Researcher: This site on GroES, a co-chaperonin from Fusobacterium, mixes greasy side chains with charged ones. A binder has to cover the first kind without burying the second unpaired. Our candidate is a 94-residue helical minibinder.

The target sequence is MSIRPIGNRVLIKTPKAEEKTAGGIILTPSSLKSNPNIGEVIAVGNGEDVKILKTGDRIIHSEYAGTKVKDGNEEYTIIDFDSVLGIVE

The starting binder is SEAERVIREAERLMAAGRYDEGFYNYARAVMLLEAERAGIDPELFERYLGVLRAMLRYFDRKMPGRRPLVERIWERRLERLVRRHRRALREANQ

Computed backbone of the complex, before any changes:
């Protein structure tokens, strides 16, 4: 894995449907515009805003037209920091 | 409104001790309020701030020590919301 976002962007991986977050289950499909999603931070950009995130953080974020990126058989999404609503465990 | 229904559901879930479901519904309310131009409507803005405050109480409960981090995330989000809505208002008036 060698993808690094630039600026105030975050590379995330969406948990598989059977995965659970610490403290509960959030099962809303990502295709619903008004429903937030859970993602795991894989890498952060070099922007000032994203310095508050680190690899391994689980975040809740607004569903948005992020940029999908493939690396082998894995698919990731690059989102802007303004899509981040908070950190969950 | 839809945001109000979602807020009431979040409050009910929090009162029932179903904190993760409540938090999820507060996050949904944030997204709905942003779509309703909360950045320029004072009444909606007050509702938006109320939802953020409720979510902060959840973070204090679940992740003590991360509150200042979450507050910085939301301050940046709020600044961007206000700028985006002011821009959209100018364009709609043209």
């Amino acid at each position: 894995m060698s993808i690094r976002p630039i600026g105030n962007r975050v590379l995330i991986k969406t948990p598989k449907a059977e995965e659970k977050t610490a403290g509960g289950i959030i099962l809303t499909p990502s295709s619903l515009k008004s429903n937030p999603n859970i993602g795991e931070v894989i890498a952060v950009g070099n922007g000032e805003d994203v310095k508050i995130l680190k690899t391994g953080d689980r975040i809740i974020h607004s569903e948005y037209a992020g940029t999908k990126v493939k690396d082998g058989n894995e698919e990731y999404t690059i989102i802007d920091f303004d899509s981040v609503l908070g950190i969950v465990e | 409104s839809e945001a109000e229904r979602v807020i009431r559901e979040a409050e009910r879930l929090m009162a029932a001790g179903r904190y993760d479901e409540g938090f999820y519904n507060y996050a949904r309310a944030v997204m709905l309020l942003e779509a309703e131009r909360a950045g320029i409507d004072p009444e909606l803005f007050e509702r938006y701030l109320g939802v953020l405050r409720a979510m902060l109480r959840y973070f204090d409960r679940k992740m003590p020590g991360r509150r200042p981090l979450v507050e910085r995330i939301w301050e940046r989000r709020l600044e961007r919301l206000v700028r985006r809505h002011r821009r959209a208002l100018r364009e709609a008036n043209q």

Modeller: Every structure here is computed, and every verdict on binding comes from a prediction rather than a measurement. At the start, binder helix 2 lies against target P36 and I60, while helix 4 covers target I52, F81 and I87. Each variant edits the best binder so far, which is the baseline.

Researcher: What happens with F23L and W74A?

Modeller: The modelled interface deteriorates, so the start remains the baseline. Binder F23, on helix 2, rests on target I60, and binder W74, on helix 4, hydrogen-bonds to the backbone of target L85. The variant has no reliable placement, and the two edits' effects can't be separated.

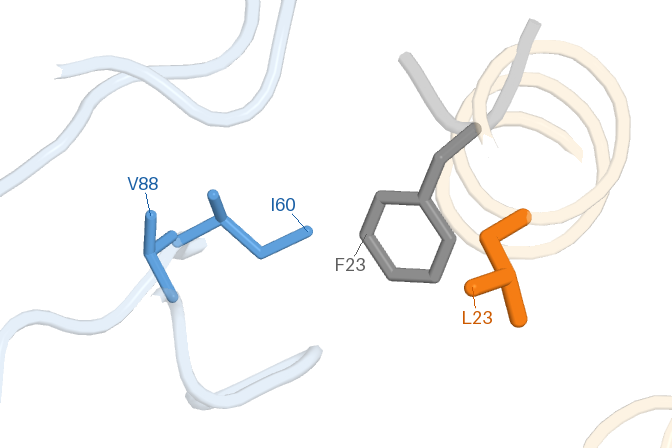
F23L beside target I60 and V88, with the old side chain gray, the new one orange and target residues blue. In every panel, a dashed line is a polar contact in that particular model; the text goes by what most predictions agree on, which may be fewer bonds.

Researcher: And V30E with R72A?

Modeller: That is a poorer predicted binder. In the baseline, V30 on helix 2 grazes target L85, and R72 on helix 4 leans on target I52. A charge near the leucine or a shortened side chain could each cost something, but the new pose is uncertain.

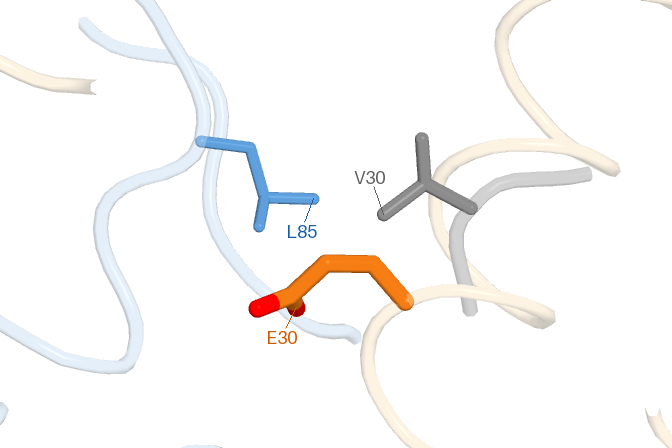
V30E next to target L85.

Researcher: How about D20N and L69F?

Modeller: Computed binding goes up sharply, and this becomes the baseline. On helix 2, D20 only brushes target A22, whereas N20 hydrogen-bonds to the backbone of target E89. On helix 4, L69 touches target I52 and I87, while F69 keeps just I52. Binder F23 also gains target V88, and binder Y24 gains target I60. Neither edit can claim the improvement alone.

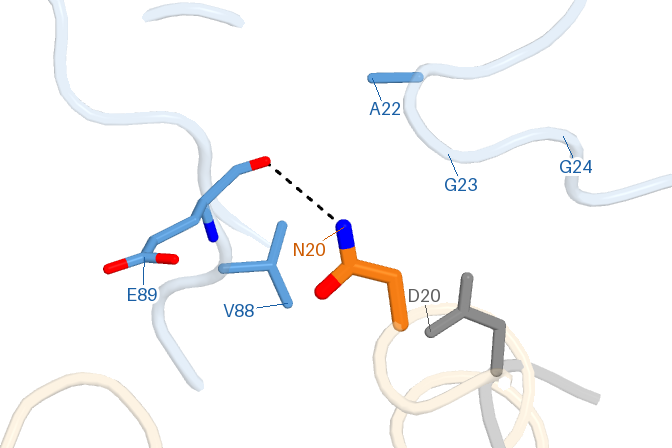
D20N among target A22, V88 and E89.

Researcher: What do E2K, M31D and R66E do together?

Modeller: The modelled interface deteriorates badly, leaving no dependable pose. Binder E2, on helix 1, has no steady partner. M31 on helix 2 nestles against target residues including P36 and L85, and R66 on helix 4 forms a salt bridge with target D57. Burying an aspartate and setting acid against acid are both plausible penalties.

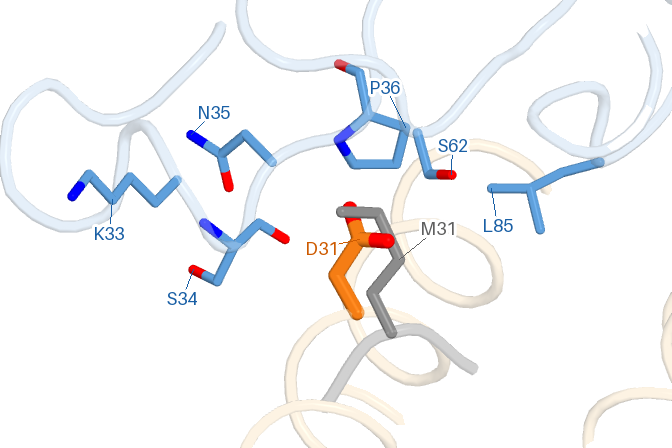
M31D, overlaid on the baseline pose, with target S34, N35, P36 and L85.

Researcher: Suppose the edits are V30P, R66G and F69Y.

Modeller: Computed binding drops steeply, and the binder's position becomes unclear. Proline may disrupt helix 2, glycine removes the side chain that pairs with target D57, and tyrosine adds a hydroxyl to the ring beside target I52. Any of these could contribute.

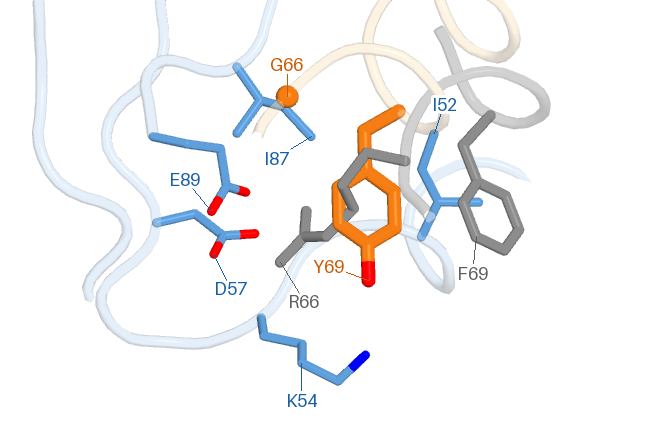
F69Y and R66G near target I52, D57 and I87.

Researcher: Where do W74F and R77H lead?

Modeller: To a much poorer predicted binder, with no trustworthy pose. Phenylalanine lacks the ring NH that tryptophan can offer the backbone of target L85. R77, on helix 4, hydrogen-bonds to target S62 and the backbone of target D82, and histidine may be too short to do the same.

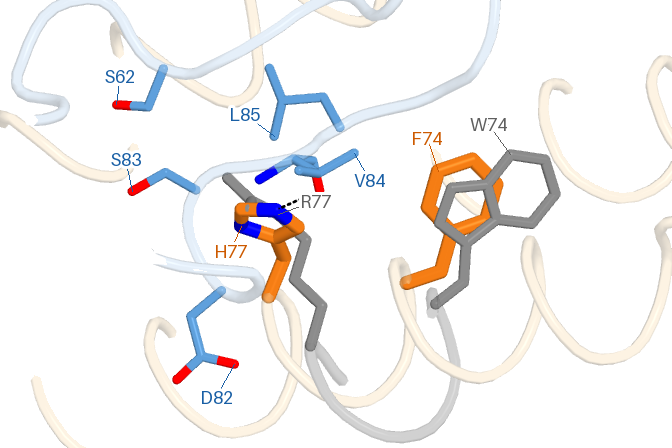
R77H and W74F with target S62, D82 and L85.

Researcher: What about F23I, F59L and R66E?

Modeller: Computed binding goes far down. In the baseline, F23 covers target I60, G86 and V88, while F59 on helix 3 skims target I87. R66E again reverses a charge facing target D57, which makes it a suspect, but it has company and the variant can't be placed reliably.

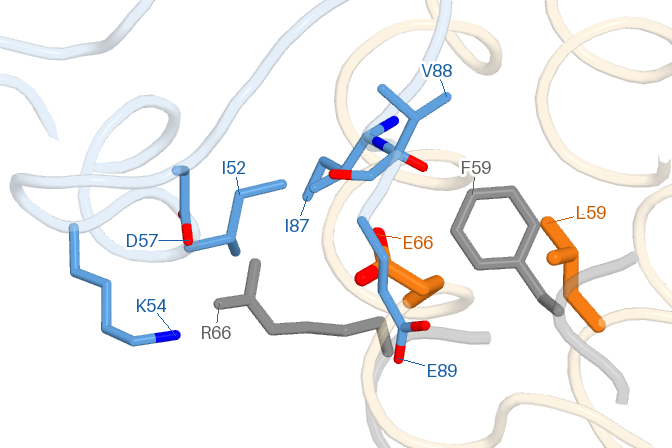
R66E and F59L, overlaid on the baseline pose, near target D57 and I87.

Researcher: And E2A with M63V?

Modeller: The modelled interface deteriorates greatly. Binder position 2 has no lasting contact either way. M63, in the loop before helix 4, spans target I87, V88 and E89, whereas valine hardly reaches I87. Lost reach is the likelier cause, though that edit isn't isolated.

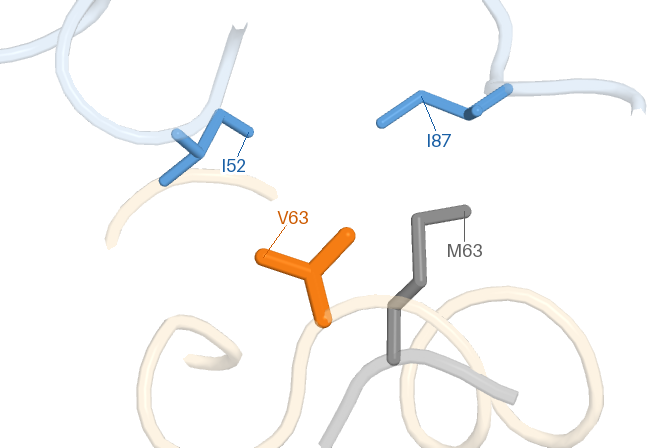
M63V near target I52 and I87, with the old binder laid onto the new pose.

Researcher: How do R66P and F69I fare?

Modeller: They make a far poorer predicted binder, without a settled pose. Proline gives up the salt bridge to target D57 and may distort helix 4. Isoleucine replaces the flat ring against target I52 with a branched shape that may fit less well.

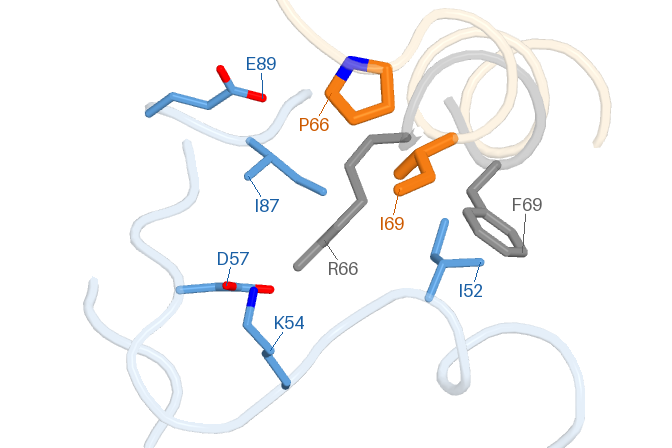
R66P and F69I beside target I52, D57 and I87.

Researcher: What comes of N20D, F59A and W74A?

Modeller: The modelled interface improves, and all three edits enter the baseline. D20 trades the backbone hydrogen bond at target E89 for contact with target V88, and neither alanine steadily touches the target. Binder F69 gains target L53 and V84, and binder R66 gains a salt bridge to target E89, although binder F23, A27 and M31 lose some packing. Removing bulky rings may let helix 4 settle differently, but the credit can't be divided.

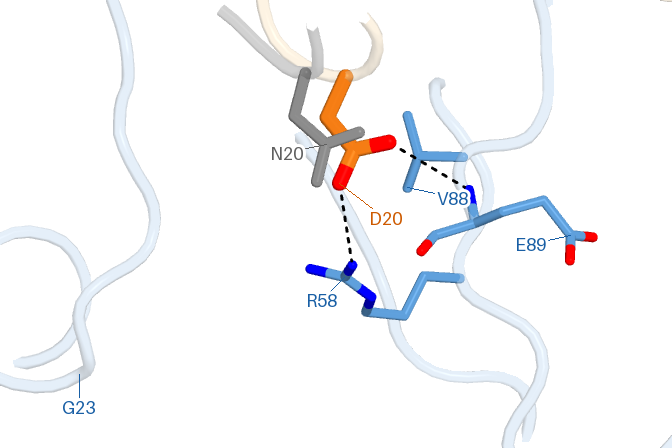
N20D with target R58, V88 and E89.

Researcher: What is the effect of Y24L and R77H?

Modeller: Computed binding falls a long way. Y24, on helix 2, touches target L27, P36, I38 and I60 and hydrogen-bonds to the P36 backbone. Leucine keeps only the packing on P36 and I60. H77 stays against target L85, but bonds to the backbone of target V84 instead of D82, and binder R76 loses its packing on D82. Either helix could account for the fall.

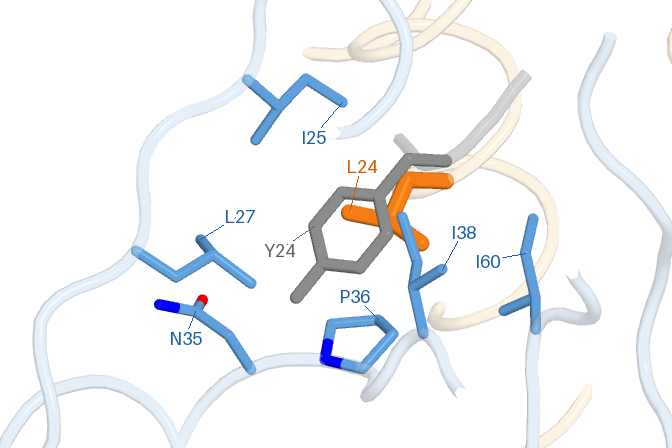
Y24L among target L27, P36, I38 and I60.

Researcher: Consider M55E, R66F and F69M.

Modeller: That variant is a much poorer predicted binder, and its placement is uncertain. Binder M55, on helix 3, lightly touches target L85, so glutamate may bring charge to a greasy spot. R66F forfeits salt bridges to target D57 and E89. Methionine may also fill less well the pocket that target I52, L53, F81, V84 and I87 form around binder F69.

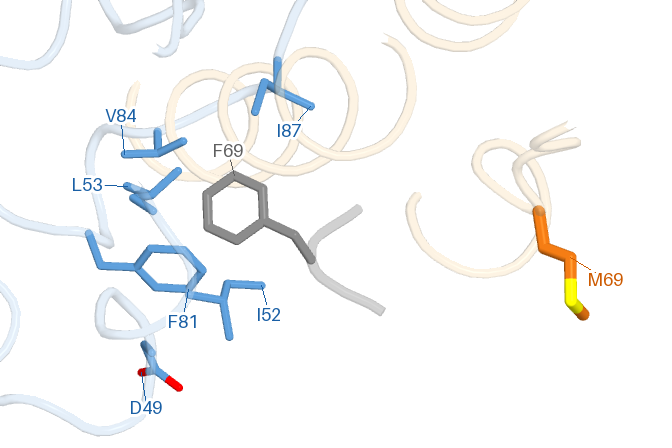
F69M, overlaid on the baseline pose, among target I52, L53, F81, V84 and I87.

Researcher: And E2F, I73V and R77P?

Modeller: The modelled interface deteriorates severely, with no convincing pose. In this baseline E2 touches target L32, and I73 on helix 4 sits against target F81, V84, L85 and G86. Valine offers less packing surface. Proline removes the arginine that bonds to the backbone of target D82 and probably kinks the helix.

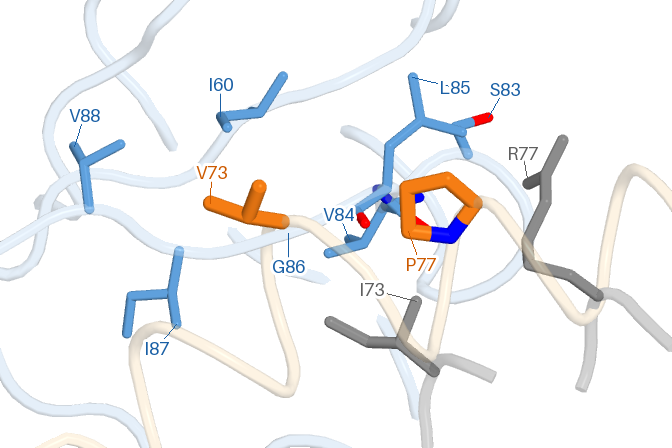
I73V and R77P, overlaid on the baseline pose, near target V84, L85 and G86.

Researcher: What does F23L do by itself?

Modeller: It gives a better predicted binder, which becomes the baseline. F23 lies on target I60 and G86, whereas L23 meets target V88, and binder Y24 loses target I60. Those contacts don't clearly explain the gain. F23L and W74A together lower computed binding in the starting design, yet both are now present, so their effect seems to depend on having F69, A59 or both in the binder.

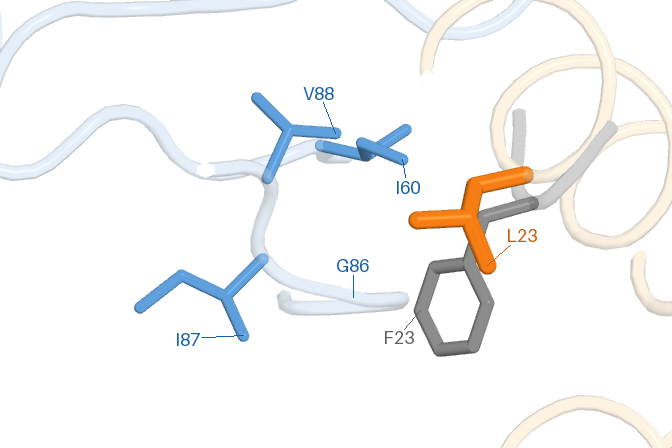
F23L beside target I60, G86 and V88.

Researcher: How about R66E, F69R and R76Y?

Modeller: Computed binding goes down heavily, and no pose is dependable. R66E points an acid toward target D57 and E89, F69R puts a charge where the ring fills a hydrophobic pocket, and R76Y removes helix 4 salt bridges to target D49 and D82. Each is a plausible liability.

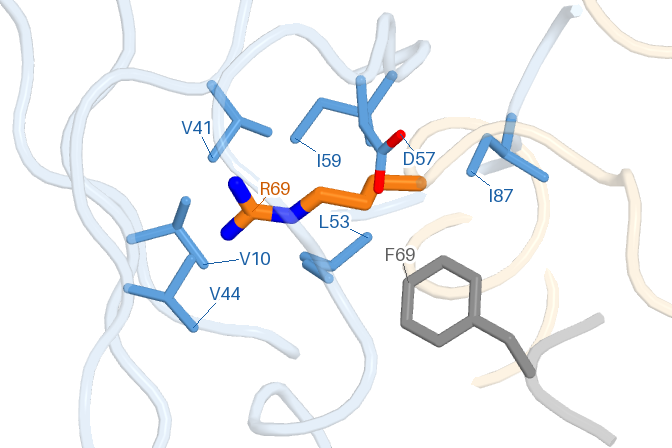
F69R, overlaid on the baseline pose, near target L53, D57 and I87.

Researcher: And D20T alone?

Modeller: The modelled interface deteriorates sharply. Here D20 forms a salt bridge with target R58 and touches target V88, while the threonine variant can't be placed with confidence. Lost charge may matter, but neutral asparagine serves in an earlier baseline, so threonine's branched shape could also be responsible.

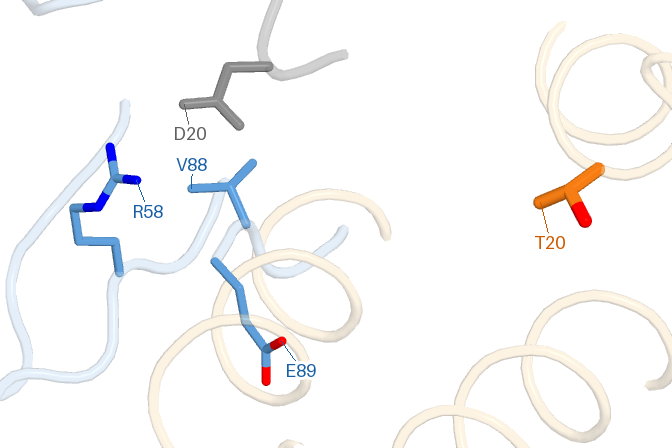
D20T, overlaid on the baseline pose, with target R58, V88 and E89.

Researcher: What happens with E2W and M31A?

Modeller: The result is a far poorer predicted binder, lacking a clear pose. E2 has no stable contact in this baseline, while M31 lies across target S34, P36 and L85. Alanine probably leaves that surface uncovered, though an effect of the tryptophan can't be excluded.

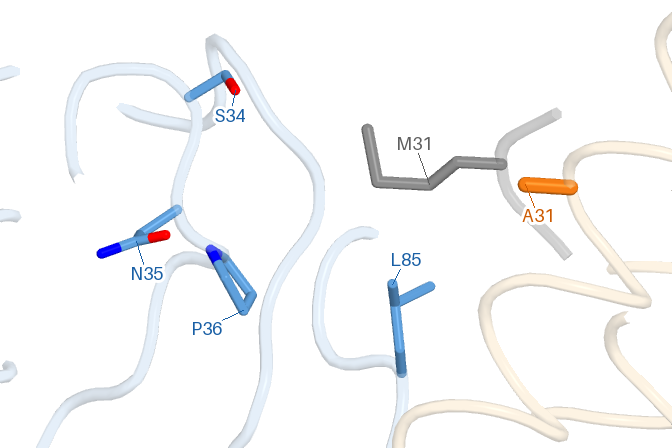
M31A beside target S34, P36 and L85.

Researcher: Which design comes out best overall?

Modeller: The one carrying F23L, F59A, L69F and W74A. It is a far better predicted binder than the start, and its interface is modelled with confidence.

Its sequence is SEAERVIREAERLMAAGRYDEGLYNYARAVMLLEAERAGIDPELFERYLGVLRAMLRYADRKMPGRRPFVERIAERRLERLVRRHRRALREANQ

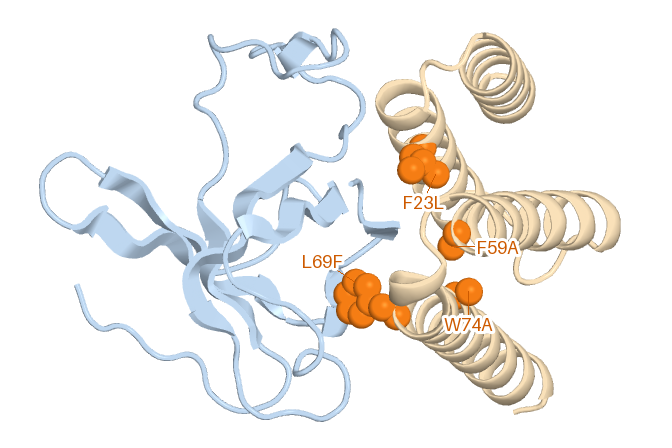
The whole final complex, with the target pale blue, the binder pale orange and side chains that differ from the start as orange spheres.

Researcher: So what does this target want from a binder?

Modeller: The predictions favor a hydrophobic centre with matched charges around it. On helix 4, F69 fills the pocket of target I52, L53, F81, V84 and I87, with binder I73 alongside. Arginines suit the acidic rim: binder R66 pairs with target D57 and E89, binder R72 and R76 with target D49, and binder R77 reaches the backbone of target D82.

On helix 2, they favor aspartate at 20 facing target R58, leucine at 23 against target V88, and Y24 and M31 around target P36. In the binder's loop, the long M63 side chain reaches target I87. Binder positions 59 and 74 can be as small as alanine in this setting.

They disfavor acids at binder 31 and 66, charge at 69, shorter side chains at 24, 31 and 63, threonine at 20, and prolines in the contacting helices. Only F23L and D20T appear as lone edits, so the other preferences are inferred from combined edits and modelled contacts.